Designing an antibody Fv against a C_GCAxxG_C_C family protein

The target, a C_GCAxxG_C_C family protein from Akkermansiaceae or possibly one domain of it: MERIEQALATFRQKPLMYNCAQTVCAAFGREDLVESMASCGGGRAPEGTCGALYGAMQVMPEKSAALLAAFVAANGASTCRELKGCNRVPCQECVRRAASILVELGA

The starting Fv: VH: QVQLQQSGPELVRPGVSVKISCKGSGYTSSIILDHWVKQSHAESLEWIGVIIPSLGIINYNQKFKDKATMTVDISSSTAYLELARLTSEDSAIYYCARYQLGDELYIYWGQGTLVTVSS VL: DIVMTQTPKFLLVSAGDKVTITCKASQSFSKYVTWYQQKPGQSPKLLIYYASKRATGVPDRFTGSGYGTDFTFTISTVQAEDLAVYFCQQLSSQPYTFGGGTKVEIK

This is the structural model for those sequences.
Amino acid sequence: MERIEQALATFRQKPLMYNCAQTVCAAFGREDLVESMASCGGGRAPEGTCGALYGAMQVMPEKSAALLAAFVAANGASTCRELKGCNRVPCQECVRRAASILVELGA
Amino acid sequence: QVQLQQSGPELVRPGVSVKISCKGSGYTSSIILDHWVKQSHAESLEWIGVIIPSLGIINYNQKFKDKATMTVDISSSTAYLELARLTSEDSAIYYCARYQLGDELYIYWGQGTLVTVSS
Amino acid sequence: DIVMTQTPKFLLVSAGDKVTITCKASQSFSKYVTWYQQKPGQSPKLLIYYASKRATGVPDRFTGSGYGTDFTFTISTVQAEDLAVYFCQQLSSQPYTFGGGTKVEIK
Repeated sequence: MERIEQALATFRQKPLMYNCAQTVCAAFGREDLVESMASCGGGRAPEGTCGALYGAMQVMPEKSAALLAAFVAANGASTCRELKGCNRVPCQECVRRAASILVELGA
Repeated sequence: QVQLQQSGPELVRPGVSVKISCKGSGYTSSIILDHWVKQSHAESLEWIGVIIPSLGIINYNQKFKDKATMTVDISSSTAYLELARLTSEDSAIYYCARYQLGDELYIYWGQGTLVTVSS
Repeated sequence: DIVMTQTPKFLLVSAGDKVTITCKASQSFSKYVTWYQQKPGQSPKLLIYYASKRATGVPDRFTGSGYGTDFTFTISTVQAEDLAVYFCQQLSSQPYTFGGGTKVEIK
């Protein structure tokens, strides 16, 4: 709970202006990943993967398949284009969902 | 080893409803996803929907939203698929598939339930 | 809906042959493909998930690879008990669509 609220508090807030992927990584103590995630916002993660989902996969790479399964089951898609378009899932909700799943998987 | 036991075959007339059950070992602290799949013939699999009891989420394939209703009874560890207003096009084998999410992804399949809609 | 175009539809092979099955997705996503085996009269069985991870208890002769739109499933040395229909399924976007299947027969 604290990690999820912390993630949401830093998402797109000055002075850091973290994107979805940076927000998830930072919330789980992975400051070492934040710089490398700078290019993964706004649909720029590999193959257009949602930045929040992609960031979560970097936090727990061994559980990427489980993260994917839970995230898509809940939100309907794995890509930013689909999440913002047909599924109309807000970026803040993608961050919340990705963080919640990480907590449930033991992060 | 998780085993999913589905209810037995159904032979019904057009226009009725059927309710298929899928009983497993229980809903644990892991995230559990219950999927339903229709197999019309050997090379035709279609995803019907997913239910996630712990999150209160139910998502249907749009093709099946007016045909199928998915529910779960957590206390009995049983998932249900109800098929409404059956026609011959609904004749198929219906599977439940349970995703258990942990260190690895486990997908367990029920044995299937044959639904035959006779004319 | 993402279309998974699976080829070939049918293979007649000898024991010991290499079997190669492909699925091409109508839109790009990361490694979000599973492969199933369905033997006659049985339910599907998970063989490969996350494009290349072998499920527990699955023999080493079964492998998967791919990224983006092109995904490949291989049986390195096919055995008589491998007679089955094989399916890919994408887990990137709901509805979770299957490939059309490949029937493998052993002569």

The site centres on an alanine-rich helical stretch from A65 to A74, bordered by the G76 to S78 loop, another helix carrying I101 and E104, and the charged residues E47, K63 and E82. Binder residues are marked VH or VL and numbered sequentially along each chain; unmarked residues are the target's. Every structure and outcome here is computed, and none is measured. Each trial is compared with the reference, the best design so far.

1. What happens with VH L to F at position 55 and VH G to K at position 102? The leucine only grazes R97, and the glycine lies loosely near K63, A66 and L105. Predicted affinity increases, and this becomes the reference. The phenylalanine rests against A74, R97 and I101, while the lysine makes no firmer contact than glycine. The added nonpolar coverage may help, but the two mutations cannot be separated.

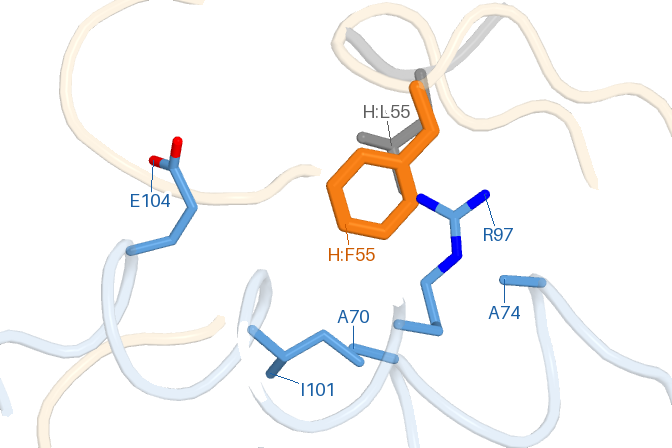
VH L to F at position 55 near A74, R97 and I101, with the old side chain gray, the new one orange and target residues blue. The close-ups each come from a single predicted structure, whose polar contacts are dashed; only those that persist from model to model count as bonds in the text.

2. How does the design fare with VH D to Q at position 103 and VL S to V at position 92? The aspartate forms a salt bridge with K63, and the serine hydrogen-bonds to S78. The pair is predicted to diminish binding and is dropped. Glutamine touches K63 without a charge to pair with it, and valine keeps only the backbone bonds to S78. Either lost polar interaction could matter in this reference.

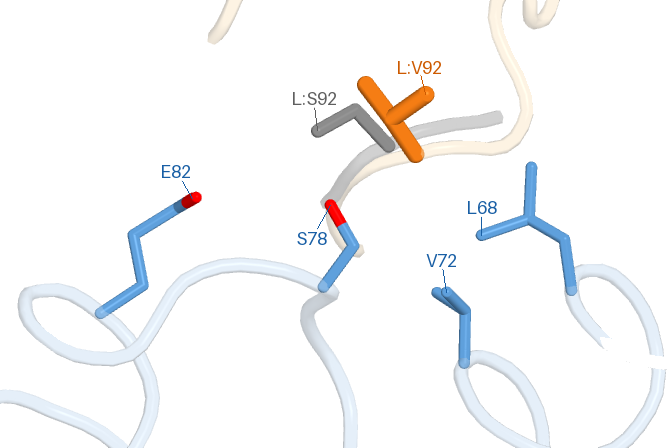
VL S to V at position 92, with L68, V72, S78 and E82.

3. What follows from VH I to R at position 31, VH L to Y at position 101, VL S to Y at position 30 and VL Y to Q at position 96? The isoleucine touches E104, the leucine covers A66, A69 and A70, the serine skims E47 and T49, and the tyrosine meets V72 and bonds to the A73 backbone. A large predicted loss follows, so the reference stays. VH R31 reaches E104 without a salt bridge, and VL Y30 meets P46 and E47. VH Y101 leaves A69 and A70, touching A66 and L105, while VL Q96 hardly reaches V72. A poorer fit over the central helix is one plausible cause.

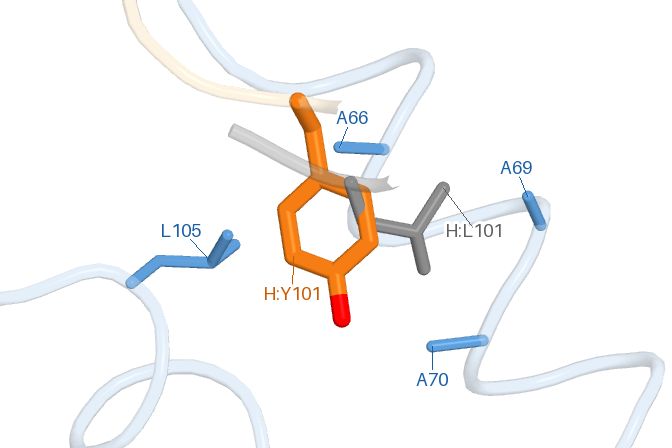
VH L to Y at position 101, with A66, A69, A70 and L105.

4. What do VL Q to L at position 94 and VL Y to F at position 96 do? The glutamine bonds to the backbone of V72, A73 and G76, and the tyrosine to that of A73. Predicted affinity is about unchanged, and neither is kept. Both new side chains lie against V72 and A73, and the backbone bond to G76 survives. Nonpolar contact seems to compensate for the side-chain hydrogen bonds.

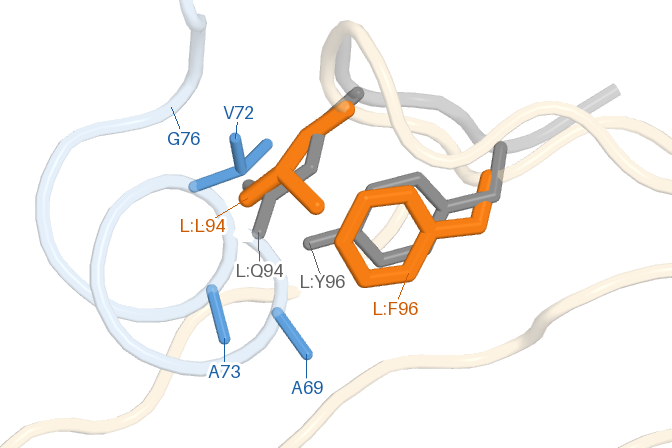
VL Q to L at position 94 and Y to F at position 96, with V72, A73 and G76.

5. What if VL Q to L at position 94, replacing that same glutamine, comes with VH L to F at position 105, where leucine touches A65? This is predicted to boost binding and becomes the reference. VH F105 covers A65 and A66, and VL L94 again contacts V72, A73 and G76. Small alanines leave room for a broad ring, so VH F105 may contribute, though no trial tests it alone.

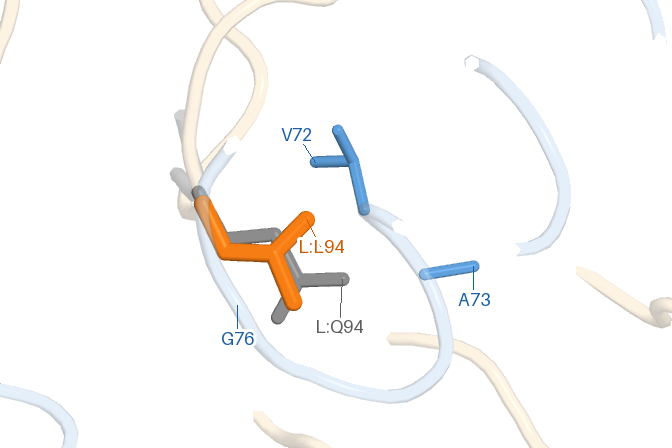
VL Q to L at position 94, beside V72, A73 and G76.

6. What comes of VH I to F at position 31 and VH F to L at position 55? The isoleucine touches E104, and the phenylalanine spans A74, R97 and I101. The design ranks about the same and is set aside. VH F31 reaches I101, E104 and L105, while VH L55 largely withdraws. One ring may replace the other, or neither may matter much.

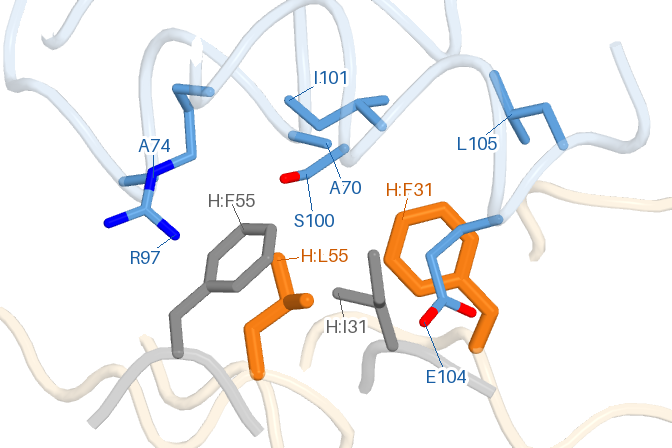
VH I to F at position 31 and F to L at position 55, with A74, R97, I101, E104 and L105.

7. How about VH I to V at position 57 and VL S to G at position 30? The isoleucine rests on A74, and the serine just brushes E47. Predicted binding holds steady, as does the reference. Valine loosens the A74 contact, and glycine stays marginal. Both positions appear to tolerate smaller residues.

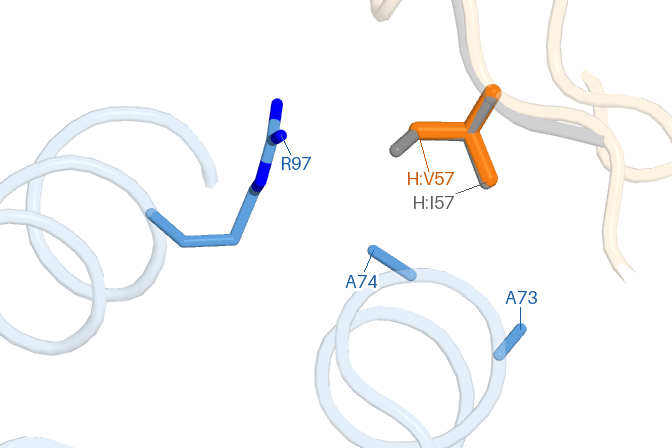
VH I to V at position 57, near A73, A74 and R97.

8. What results from VH F to L at position 55 and VH D to G at position 103? The ring covers A74, R97 and I101, and the aspartate now has no stable target contact. There is no clear predicted change, and neither is adopted. Leucine only grazes R97, while glycine bonds to K63 through its backbone. Neither the ring nor the acid seems essential here.

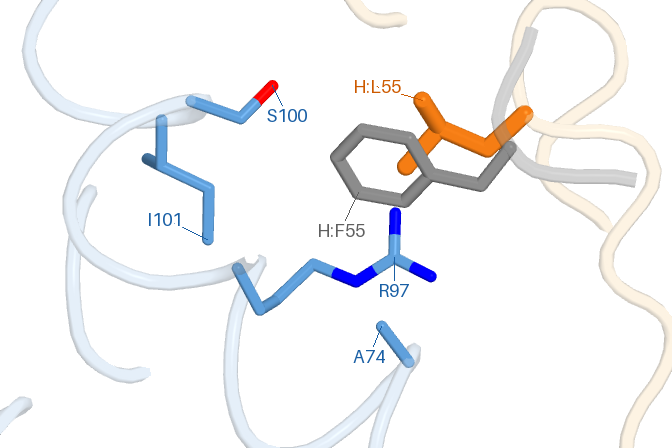
VH F to L at position 55, with A74, R97, S100 and I101.

9. What is the effect of VH I to F at position 31 and VL S to R at position 93? The isoleucine meets E104, and the serine touches A77 and bonds to E82. The ranking scarcely moves, so the reference stands. The ring spreads over A70, I101, E104 and L105, and arginine forms a salt bridge with E82. Meanwhile VH L101 loses I101 and L105, so contact may simply be redistributed.

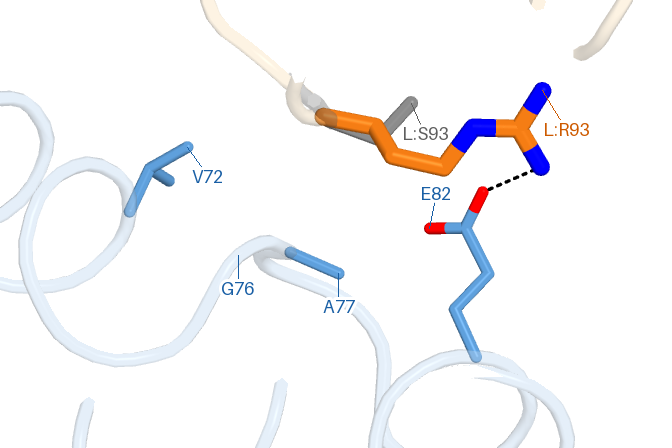
VL S to R at position 93, with A77 and E82.

10. Where do VL Y to Q at position 32 and VL L to G at position 94 lead? The tyrosine bonds to T49 and lies against M57, L68 and S78, and the leucine covers V72, A73 and G76. Predicted affinity decreases, and both are discarded. Glutamine retains only L68, and glycine only the backbone bond to G76. Lost nonpolar contact is a likely cause, with each mutation's share unknown.

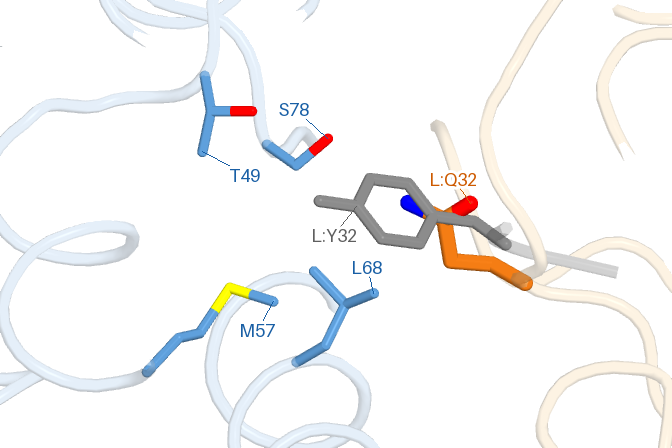
VL Y to Q at position 32, with T49, M57, L68 and S78.

11. What about VL Y to F at position 32 with VH F to L at position 55? The tyrosine's contacts include the bond to T49, and the phenylalanine still spans A74, R97 and I101. Predicted affinity stays level, and the reference is retained. VL F32 keeps M57, L68 and S78, while VH L55 again pulls away. The T49 bond looks dispensable.

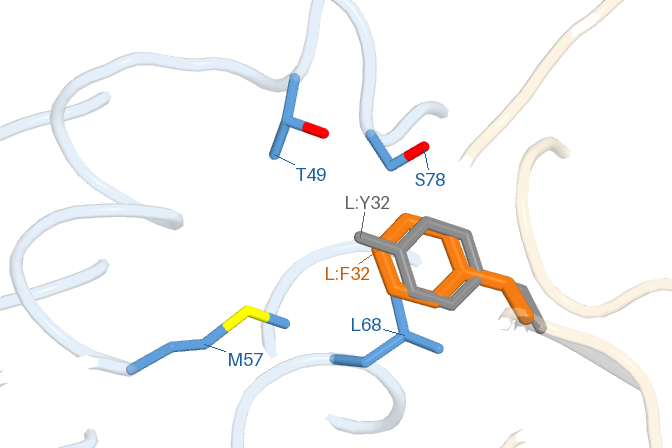
VL Y to F at position 32, with T49, M57, L68 and S78.

12. What happens with VH L to I at position 33, VH I to V at position 57, VL S to R at position 93 and VL Y to F at position 96? The old residues touch, respectively, A73, A74, A77 with E82, and V72 with the A73 backbone. The result is a predicted gain and a new reference. VH I33 shifts to A70, VH V57 keeps A74, VL R93 pairs with E82, and VL F96 covers V72 and A73. VH S29 and S30 also gain hydrogen bonds to E104. All but the first mutation appeared earlier in neutral pairs, which suggests VH I33 or the combination is responsible.

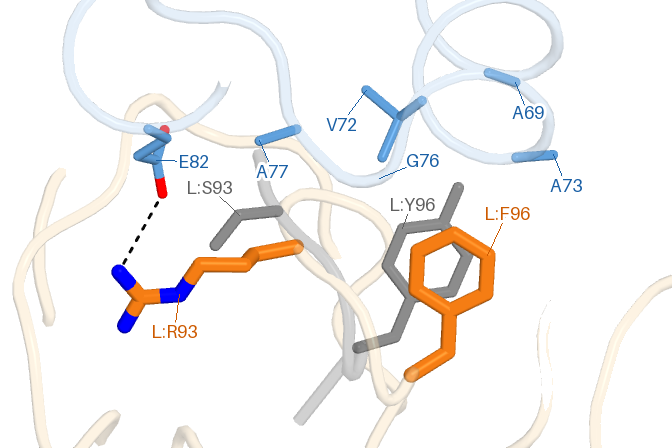
VL S to R at position 93 and Y to F at position 96, with V72, A73 and E82.

13. How does VH respond to S to P at position 29, I to L at position 31, V to I at position 50 and F to Y at position 55? The serine bonds to E104, the isoleucine touches I101 and E104, the valine meets A73, and the ring spans A74, R97, S100 and I101. The design ranks worse and is dropped. Proline loses E104, and VH L31 and Y55 both lose I101, although the tyrosine bonds to R97 and S100. VH I50 keeps A73, but VH N59 loses its bonds to A73 and A74. These scattered losses may add up.

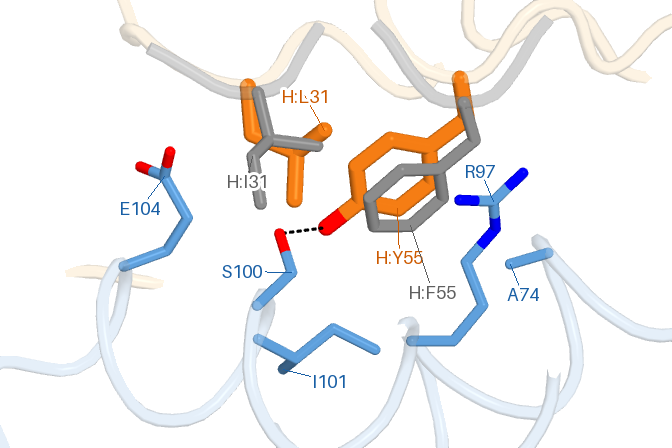
VH F to Y at position 55 and I to L at position 31, with R97, S100, I101 and E104.

14. What follows from VH S to Q at position 29, VH S to G at position 30, VL Y to L at position 49 and VL F to L at position 96? The serines bond to E104, the tyrosine touches A65, and the phenylalanine covers V72 and A73. The predicted effect is neutral, and nothing is carried forward. VH Q29 touches E104, VH G30 keeps a backbone bond to it, and both leucines lose close contact. The contacts do not explain this tolerance.

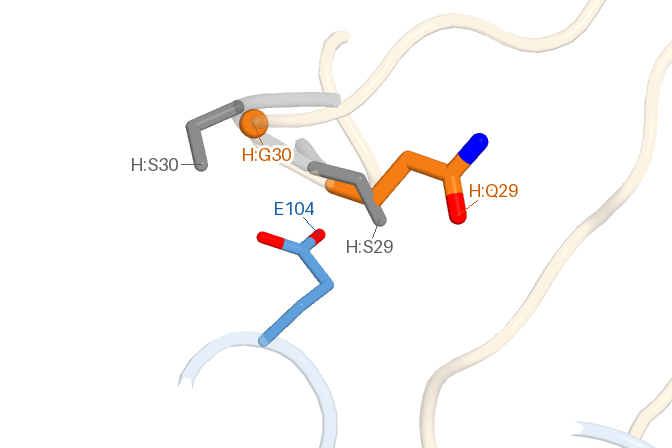
VH S to Q at position 29 and S to G at position 30, beside E104.

15. What if VH S to Q at position 29, replacing the serine bonded to E104, accompanies VL L to M at position 94, where leucine contacts G76? The design ranks about level, leaving the reference in place. Glutamine still touches E104, and methionine preserves both the G76 contact and its backbone bond. Another sizeable nonpolar residue apparently serves equally well.

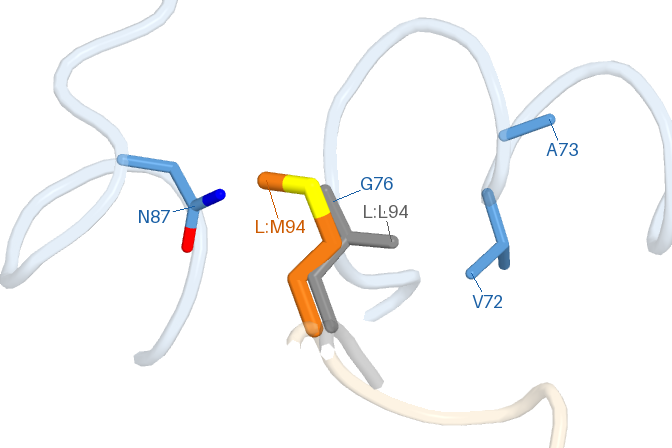
VL L to M at position 94, with V72, A73, G76 and N87.

16. What comes of VH S to F at position 30, VH H to M at position 35, VH F to M at position 105 and VL R to S at position 93? The serine bonds to E104, the histidine skims A73, the ring covers A66 and A69, and the arginine pairs with E82. A predicted loss results, and the set is rejected. VH F30 keeps only a backbone bond to E104, VH M35 makes no stable contact, and VH M105 sits on A65 and A66. VL S93 touches A77 and holds E82 by a hydrogen bond. Losing the ring or the charge pair may contribute, but no cause is isolated.

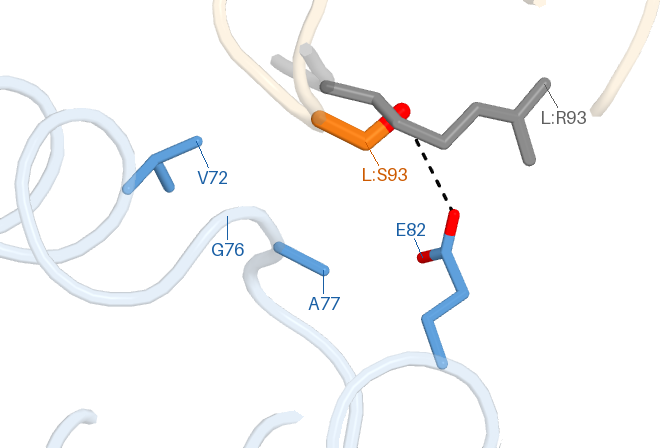
VL R to S at position 93, with A77 and E82.

17. What do VL Y to D at position 32 and VL S to D at position 92 do? The tyrosine now touches A65, L68 and A69 and bonds to the A65 backbone, while the serine sits loosely near V72 and G76 to S78. Predicted affinity barely changes, and neither is kept. VL D32 retains only L68, and VL D92 stays loose. The ring seems less important than its contacts imply, which shifts suspicion in trial 10 toward VL G94, though the references differ.

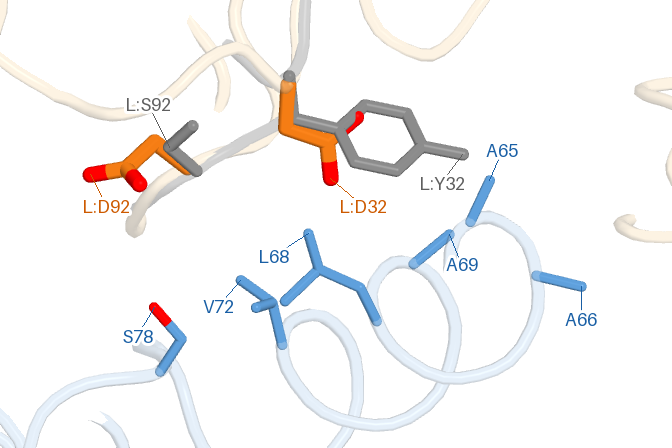
VL Y to D at position 32 and S to D at position 92, with A65, L68, A69 and S78.

18. What results from VH I to V at position 31 and VH N to K at position 59? The isoleucine touches I101 and E104, and the asparagine bonds to the backbone of A73 and A74. The pair is predicted to diminish binding and is discarded. Valine loses I101, lysine loses both bonds, and VH S29 and S30 no longer bond to E104. A long, charged lysine probably suits this backbone less well than a compact amide, but valine may share responsibility.

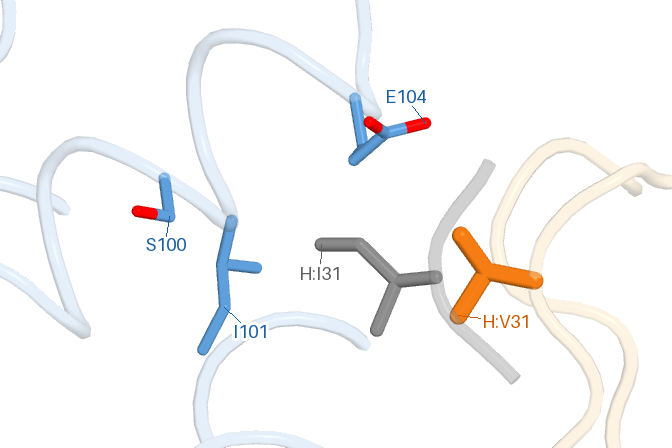
VH I to V at position 31, with S100, I101 and E104.

The best design is the one from trial 12, which ranks far better than the start and has a confidently predicted interface. It carries VH I33, F55, V57, K102 and F105, and VL R93, L94 and F96.

Its sequence: VH: QVQLQQSGPELVRPGVSVKISCKGSGYTSSIIIDHWVKQSHAESLEWIGVIIPSFGVINYNQKFKDKATMTVDISSSTAYLELARLTSEDSAIYYCARYQLKDEFYIYWGQGTLVTVSS VL: DIVMTQTPKFLLVSAGDKVTITCKASQSFSKYVTWYQQKPGQSPKLLIYYASKRATGVPDRFTGSGYGTDFTFTISTVQAEDLAVYFCQQLSRLPFTFGGGTKVEIK

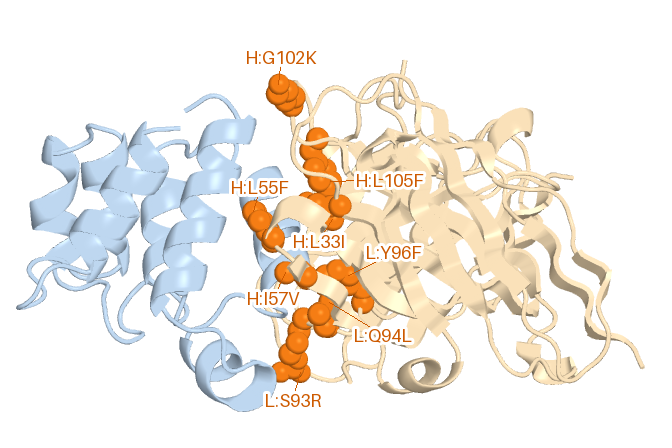
The final complex, with the target pale blue, the binder pale orange and side chains that differ from the start as orange spheres.

For this target, the predictions favor nonpolar coverage of the alanine-rich helix, edged with polar contacts. Mutations always came in groups, so individual preferences remain inferences. The centre is covered by aliphatic residues at VH 33, 50, 52, 57 and 101, phenylalanine at VH 105 and VL 96, and leucine or methionine at VL 94, whose backbone bonds to G76. Around it, the favored arrangement has VH N59 on the A73 and A74 backbone, VL R93 facing E82, isoleucine or phenylalanine at VH 31 near I101, and VH 29 and 30 beside E104. The rings at VH 55 and VL 32, 49 and 96 make visible contacts but can be replaced in some combinations without a predicted cost.

The predictions disfavor combinations that strip nonpolar contact from the central helix, as with tyrosine at VH 101, glutamine at VL 96 or glycine at VL 94. Proline at VH 29 and lysine at VH 59 also appear only in designs that rank worse, and are best avoided unless tested alone.